The target is a DUF309 domain-containing protein from a Planctomycetales bacterium, and the starting design is a 72-residue minibinder. Nobody has measured binding here: the structures and the outcomes both come from computation.

Target sequence: MMSNIPVLLPATQMPPYSYVPGKFPHPIRDPKGHSFGTAAEKVMYLDPDKWDYCDTYLRGIDLFNHGYYWESHESWEAVWNAAGREGTVADFIKGLIKLAAASVKAREGSAIGVARHATRGDKLFGKVQAETPNLMGLSLVELREFAQHLASNAEQVVNTSDAPVARLHDYVLVPAKTNATKTV

Starting design: MEEDYILIDEDGKEYPVTENTKASSIHPYKFRGLIIFRDSSGTLYEMDKIDAFDDEDDNLSEIIRENRRRIR

Co-folded model of the target and the binder:
């Protein structure tokens, strides 16, 4: 049964593949990579209360929800830098990056890598949760449950398919202006 | 001084990695998706930045050893 996964930026195209080391050309460095010759994306300003105007943050969510885990982490790293790399907002974005990293490790076939990154993501979300139950449209309780699920089920999440994209998770990131994700 | 590796950023700047270098002391933001480095013999390797993106005091040489791929 096909889930209805929202698309936050419907005008934006998805890459033709999600990078998995050893399976596809490196997106930036390989002349055949899907982003060869492009400049690094930079976010010049982040207001966490106006997260819904940060296209780079939303693109990271769309990429993650559709199985583009390496590309998701690239987008969120730009947001992490704009957040200043320290503090509650930065820890929140880094936690999301760790979920993407765990998912790339699953595509590489490394259950150890899945569990390591997911556990660290959960730790970061725990620090954020001590400050706030929701941040930038997402529930910290839900994020932690997802991270803990990945860490506990790392072997089951591994998927070394040669398909250009393989969506790994039933959980969908659905940001909302309220503190509840009504459709998840 | 004997570094296990030398990291090379996109500007060509080098960062030594010794047996005591912590992952937290080298920020991956200076690398666009892929970290390039060489060992003491001059062999070039790559590692995904995603694997060096840690908030703990993990040993960086161990992370590199676990995740490195030889470039050729």
């Amino acid at each position: 049964m096909m889930s209805n996964i929202p698309v936050l930026l419907p005008a934006t195209q998805m890459p033709p593949y999600s990078y998995v080391p050893g399976k596809f050309p490196h997106p930036i460095r390989d002349p055949k990579g899907h982003s060869f010759g492009t400049a690094a994306e930079k976010v010049m300003y982040l207001d966490p209360d106006k997260w819904d105007y940060c296209d780079t943050y939303l693109r990271g969510i769309d990429l993650f929800n559709h199985g583009y885990y390496w590309e998701s982490h690239e987008s969120w790293e730009a947001v992490w830098n704009a957040a200043g790399r320290e503090g509650t907002v930065a820890d929140f974005i880094k936690g999301l990056i760790k979920l993407a990293a765990a998912s790339v490790k699953a595509r590489e076939g490394s259950a150890i890598g899945v569990a390591r990154h997911a556990t660290r993501g959960d730790k970061l979300f725990g620090k954020v949760q001590a400050e706030t139950p929701n941040l930038m449209g997402l529930s910290l309780v839900e994020l932690r449950e997802f991270a803990q699920h990945l860490a506990s089920n790392a072997e089951q999440v591994v998927n070394t398919s040669d398909a250009p994209v393989a969506r790994l998770h039933d959980y969908v990131l659905v940001p909302a202006k309220t503190n509840a994700t009504k459709t998840v | 001084m004997e570094e296990d590796y030398i990291l090379i950023d996109e500007d060509g700047k080098e960062y030594p990695v010794t047996e005591n270098t912590k992952a937290s002391s080298i920020h991956p933001y200076k690398f666009r998706g892929l970290i390039i480095f060489r060992d003491s013999s001059g062999t070039l390797y790559e590692m995904d930045k995603i694997d060096a993106f840690d908030d703990e005091d993990d040993n960086l040489s161990e992370i590199i050893r676990e995740n490195r791929r030889r470039i050729r």

The binder lays its first helix against a mostly helical face of the target. Binder I50 and F53 supply nonpolar contacts, while K49 pairs with target E74 and E77. Binder D51, D54, D58 and E66 meet the target's lysines and arginines, and R32 and L34 reach its loops. This design is our first lead, and each variant builds on the current lead.

## E56D

Is the E56D variant better, worse or the same as the current lead at binding the target?

Prediction: About the same. Binder loop residue E56 only grazes target R120, whereas the shorter aspartate forms a salt bridge with it. Binder D54 and D58 already pair with that arginine, so a third acid may add little. The lead stands.

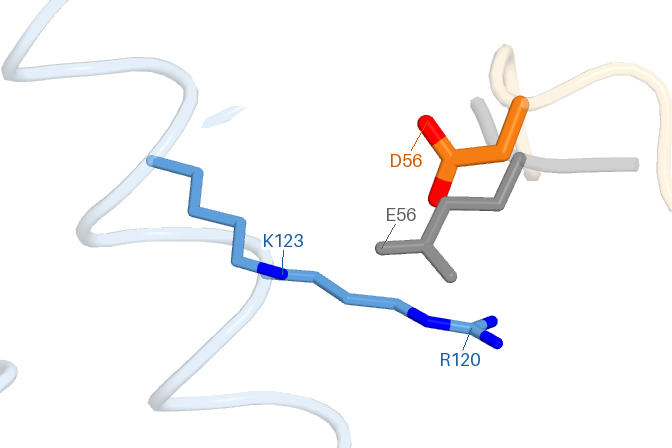
E56D near target R120 and K123, with the old side chain gray, the new one orange and target residues blue. Throughout, dashed lines are the polar contacts of just the one model drawn; the text goes by what most predictions agree on, which may be fewer bonds.

## D54E

Would you estimate that D54E strengthens, weakens or preserves binding?

Prediction: Roughly preserves it. In the loop after the binder's first helix, D54 bridges to target K98 and R120 and makes a backbone hydrogen bond to K94. The longer glutamate merely brushes the two lysines, while binder L34 gains a backbone hydrogen bond to target R29. The lost links seem dispensable, and we keep the lead.

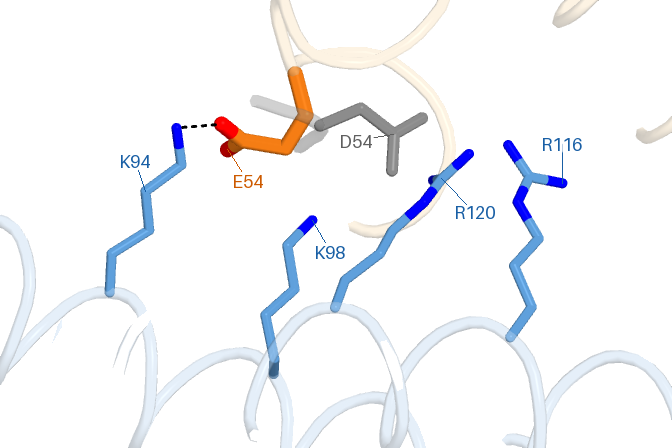
D54E with target K94, K98, R116 and R120.

## F53L

Does F53L raise, lower or preserve binding?

Prediction: Preserves it, more or less. Leucine keeps this helix position's backbone hydrogen bond to target K98 but gives up the ring's contacts with W80 and I97. Binder D54 also loses its bridge to K98. Apparently an aromatic ring is optional here. The lead is unchanged.

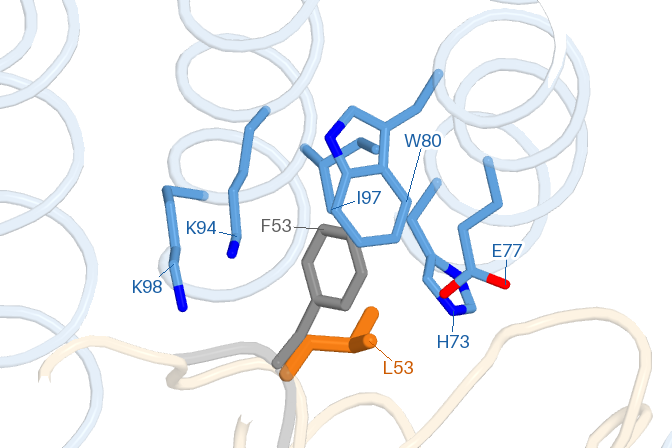
F53L with target W80, I97 and K98.

## P28N/G33W/D51I

Is binding lower or higher after P28N/G33W/D51I?

Prediction: Lower, with no reliable pose. In the lead, binder loop residues P28 and G33 skim the target, near E77 and H26/W70/E74 respectively, and D51 bonds to target K105 and H117. Tryptophan may not fit where glycine sat, but any of the three edits could be responsible. None is kept.

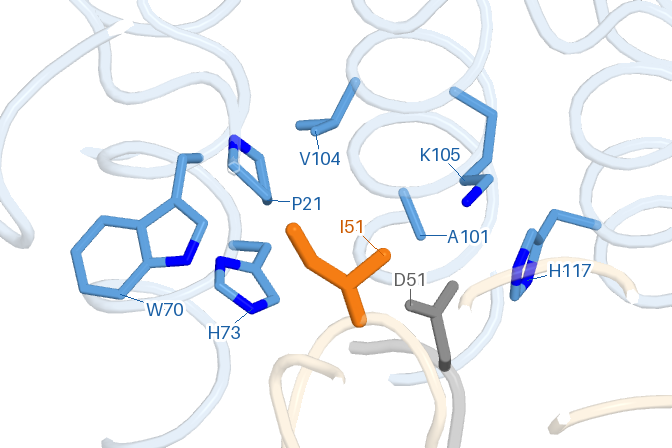
D51I with target A101, V104, K105 and H117.

## D55N

Does D55N bind better, worse or the same?

Prediction: Much the same. Binder D55 hardly reaches target R120 from its loop, while neutral asparagine rests against it and forms a hydrogen bond. Binder D54 meanwhile loses its bridge to target K98, so the changes may offset each other. The lead stays.

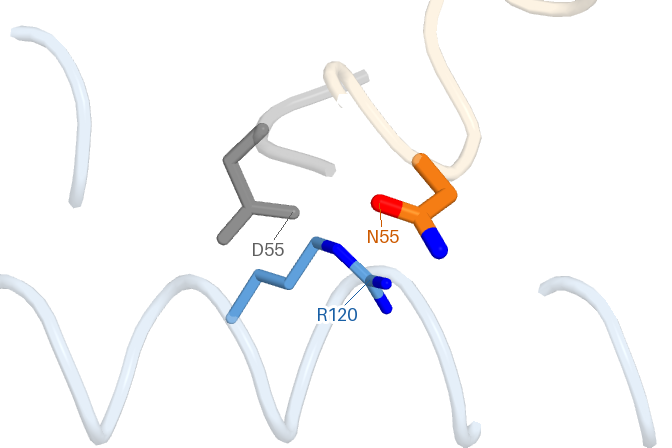
D55N beside target R120, with the old binder laid onto the new pose.

## I50F

By your estimate, does I50F strengthen, weaken or preserve binding?

Prediction: Essentially preserves it. On the binder's first helix, phenylalanine touches the same target residues as isoleucine: H73, A101 and V104. This largely nonpolar patch seems to accept a bigger hydrophobic group without rewarding it. The lead keeps I50.

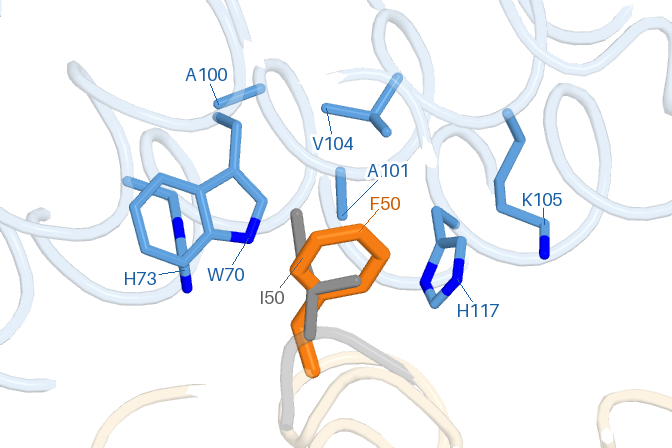
I50F with target H73, A101 and V104.

## R32L/D58S/I63V

Will R32L/D58S/I63V raise, lower or preserve binding?

Prediction: Lower it, and the placement becomes uncertain. Binder R32 lies along target I28, A39 and A40, hydrogen bonding to T38 and A39, which leucine's side chain cannot do. The variant also removes binder D58's bridge to target R120 and trims I63, at the fringe of target R116. The causes can't be separated, and all three edits are dropped.

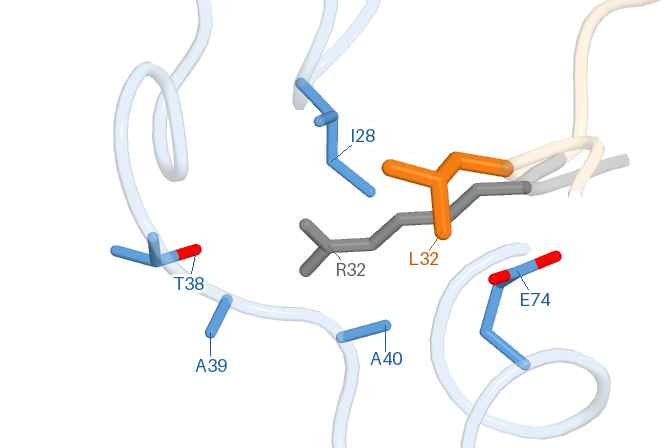
R32L with target I28, T38, A39 and A40.

## I50T

After I50T, is binding lower or higher?

Prediction: Lower, without a dependable pose. Threonine is branched like isoleucine, but it is smaller and brings a hydroxyl to the patch of target H73, A101 and V104. Since phenylalanine is tolerated, binder position 50 probably needs nonpolar bulk more than an exact shape. Isoleucine stays.

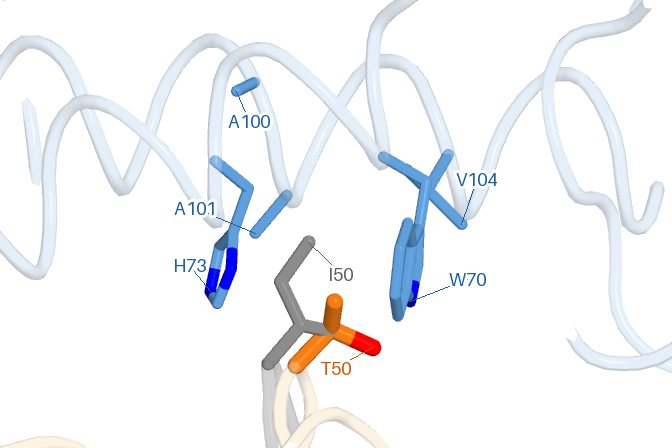
I50T with target H73, A101 and V104.

## E66K

Is E66K better, worse or the same for binding?

Prediction: About the same. Reversing this charge on the binder's second helix ends its salt bridge with target R116, and lysine finds no lasting partner. Binder D58 also lets go of target R120, while I50 picks up target H117. Both bridges look expendable, and the lead carries on.

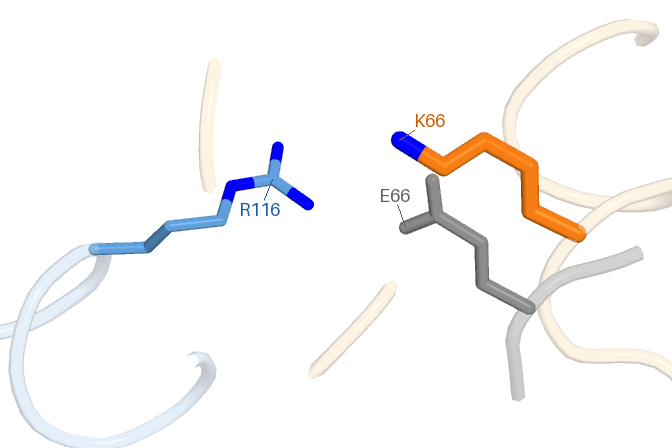
E66K near target R116.

## D48W

What is your estimate for D48W: stronger, weaker or preserved binding?

Prediction: Much weaker, with no trustworthy pose. Binder D48, on the strand just before the first helix, lies near target E108, another acid. Tryptophan removes that like-charge pairing but may be too bulky for the spot, though the contacts don't establish the cause. The lead keeps D48.

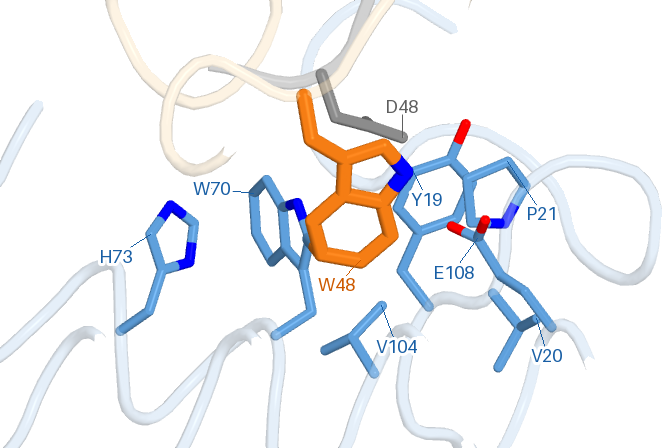
D48W with target Y19, P21, W70 and E108.

## E10I

Does E10I raise binding, lower it or preserve it?

Prediction: Roughly preserves it. The binder's loop glutamate forms a salt bridge with target R29, which isoleucine scarcely touches. A new bridge from binder R32 to target E74 may compensate. The edit is not carried forward.

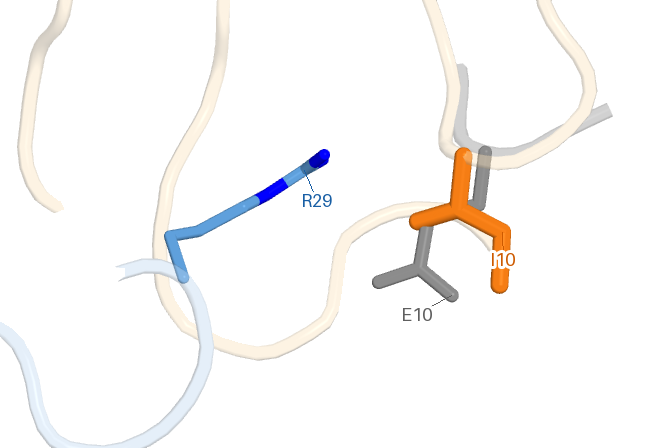
E10I near target R29.

## L34V/F53Y/D58G

Is binding lower or higher with L34V/F53Y/D58G?

Prediction: Neither; essentially the same. On the binder's third strand, valine retains leucine's contacts with target H26 and R29. Tyrosine trades target W80 and I97 for E77, keeping the backbone bond to K98. Glycine gives up the bridge to target R120, and binder D54 loses target K98, again suggesting that these ion pairs are optional. The lead remains.

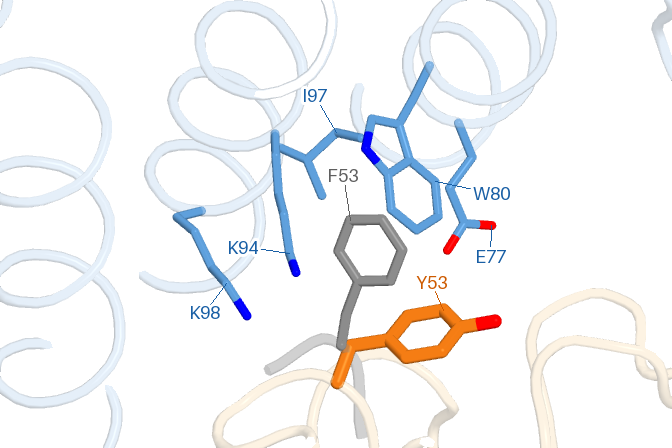
F53Y with target E77, W80, I97 and K98.

## I26K/R32K/I50L

Is I26K/R32K/I50L better, worse or the same as the current lead?

Prediction: About the same, though the pose shifts. Binder loop position 26, previously unengaged, now bridges to target E86, and S25 meets target W80. Binder K32 swaps arginine's loop contacts for target R29, while L50 covers the same patch as isoleucine. Gains and losses may balance, and the lead holds.

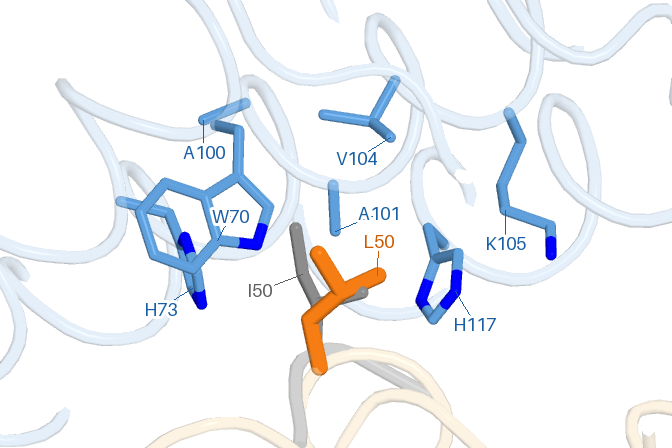
I50L with target H73, A101 and V104.

## D51W

Would you expect D51W to strengthen, weaken or preserve binding?

Prediction: Strengthen it greatly. On the binder's first helix, D51 bridges to target K105 and hydrogen bonds to H117, but sits near the like-charged E108. Tryptophan instead lies against target A101, V104, K105 and H117. Its broad ring probably buries nonpolar surface, including the lysine's carbon chain, while relieving the repulsion.

Elsewhere, binder Y29 reaches target W80, and binder R32 and D48 gain hydrogen bonds to target R29 and H26 respectively. This variant becomes the current lead.

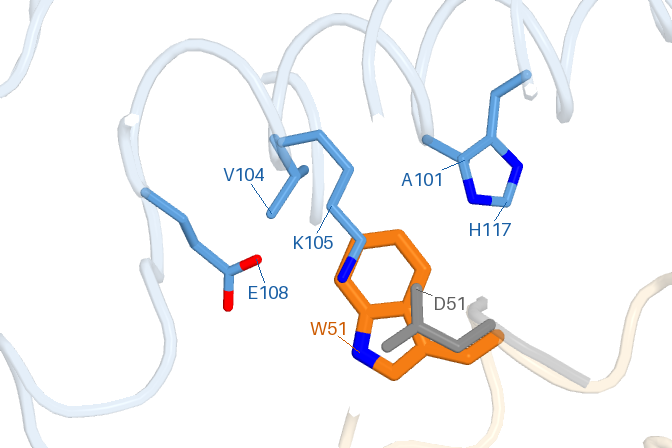
D51W with target A101, V104, K105, E108 and H117.

## I50L/F53Y/R69L

Does I50L/F53Y/R69L raise, lower or preserve binding?

Prediction: Raises it. Binder L50 keeps isoleucine's contacts with target H73 and A101. Y53 loses target I97 but stays against E77 and W80, adding a hydrogen bond to E77. Near the binder's C-terminus, R69 only skirts target G22, whereas leucine settles on P21, a suitable nonpolar partner. Binder D54 also gains a hydrogen bond to target H117.

I50L and F53Y each appeared in an earlier neutral combination, but that doesn't isolate R69L as the cause. All three join W51 in the current lead.

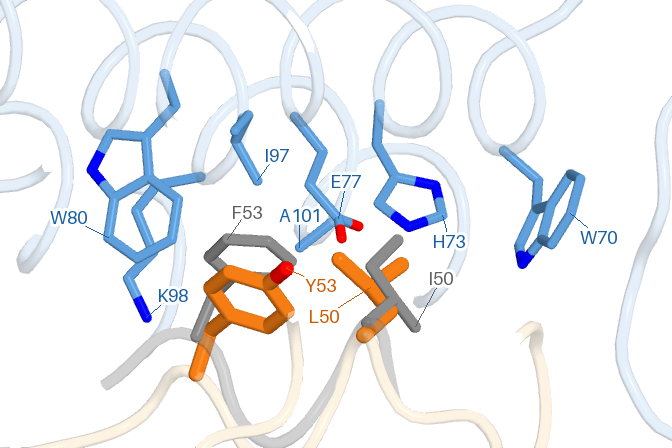
F53Y and I50L with target H73, E77, W80 and A101.

## Y29S/R32M/W51L

Is binding lower or higher after Y29S/R32M/W51L?

Prediction: Far lower. In the binder's loop, serine abandons tyrosine's contacts with target W80 and R85, and methionine exchanges arginine's hold on I28, T38 and A40 for a backbone bond to target R29. Binder L51 touches target P21, A101 and V104 but misses K105 and H117. Lost aromatic coverage is a plausible cause, though no edit can be singled out. The lead is retained.

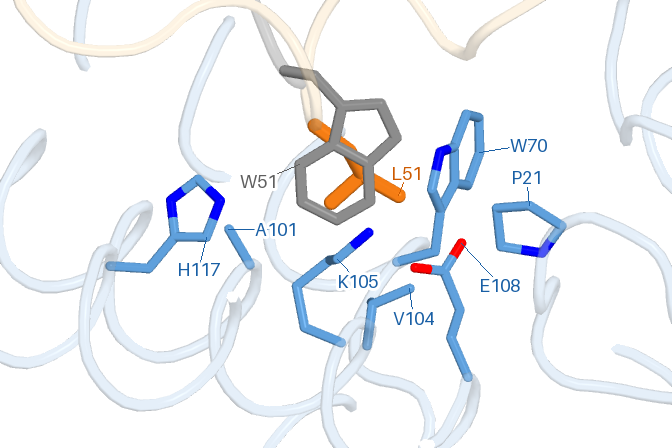
W51L with target P21, A101, V104, K105 and H117.

## R32F/K49E/N67Q

Does R32F/K49E/N67Q bind better, worse or the same?

Prediction: Far worse, and no convincing pose emerges. Binder K49 bonds to target H73, E74 and E77, so glutamate would put an acid against two others. Phenylalanine can't reproduce binder R32's side-chain hydrogen bonding, and glutamine may disturb N67's bond from the second helix to target K105. Repulsion is a likely but unproven contributor. None of these edits is kept.

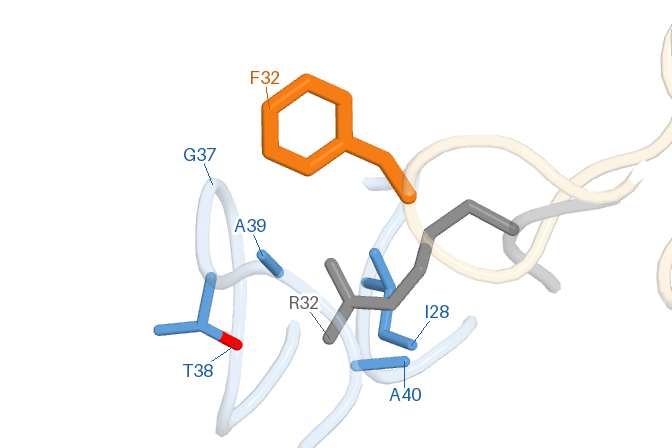
R32F with target I28, T38, A39 and A40.

## L34R/D54Y/E56V

Do you estimate that L34R/D54Y/E56V strengthens, weakens or preserves binding?

Prediction: Weakens it sharply. Binder R34 brings a positive charge next to target R29. Y54 leans on target H117 without aspartate's bridges to K98 and R120, and position 56 stays out of contact. The pose shifts, making some new contacts but pulling binder Y29 off target W80 and R85, and binder R32 off I28. The like charges may contribute, but the edits aren't tested apart. The lead stands.

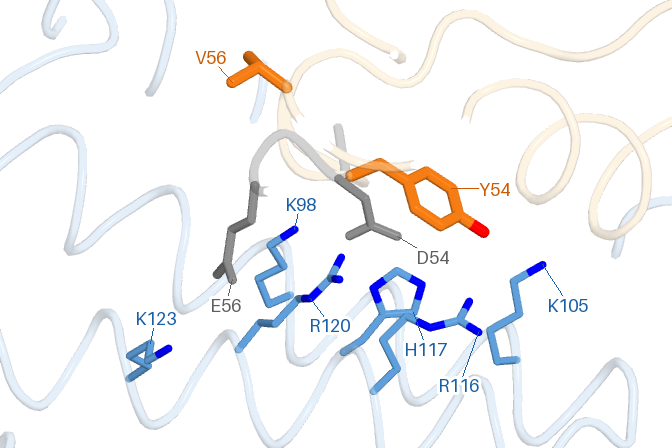
D54Y and E56V with target K98, H117 and R120.

## What this target wants

The best design carries I50L/D51W/F53Y/R69L. It is predicted to bind far better than the start, with a confidently modelled interface.

Final design: MEEDYILIDEDGKEYPVTENTKASSIHPYKFRGLIIFRDSSGTLYEMDKLWAYDDEDDNLSEIIRENRLRIR

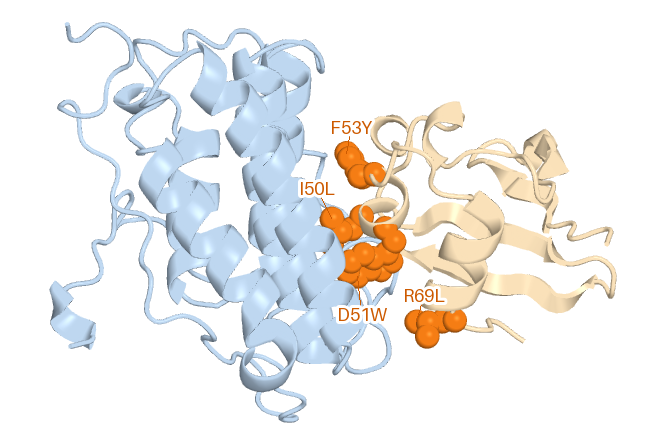
The final complex, with the target pale blue, the binder pale orange and side chains that differ from the start as orange spheres.

The predictions favor an interface centered on the binder's first helix. The clearest preference is tryptophan at 51, covering target A101, V104, K105 and H117. Position 50 wants a sizeable hydrophobe against target H73 and A101: isoleucine, leucine and phenylalanine are all accommodated. Position 53 is more permissive, with tyrosine able to hydrogen bond to target E77.

Evidence from combined edits is less certain. It favors binder K49 opposite target E74 and E77, Y29 against target W80 and R85, a basic residue at 32, and nonpolar residues at 34 and 69.

The predictions discourage a small polar residue at binder position 50, tryptophan at 48 and, more tentatively, an acid at 49 or arginine at 34. Adding or removing peripheral salt bridges changes predicted binding little, so nonpolar coverage at the center looks like the better investment.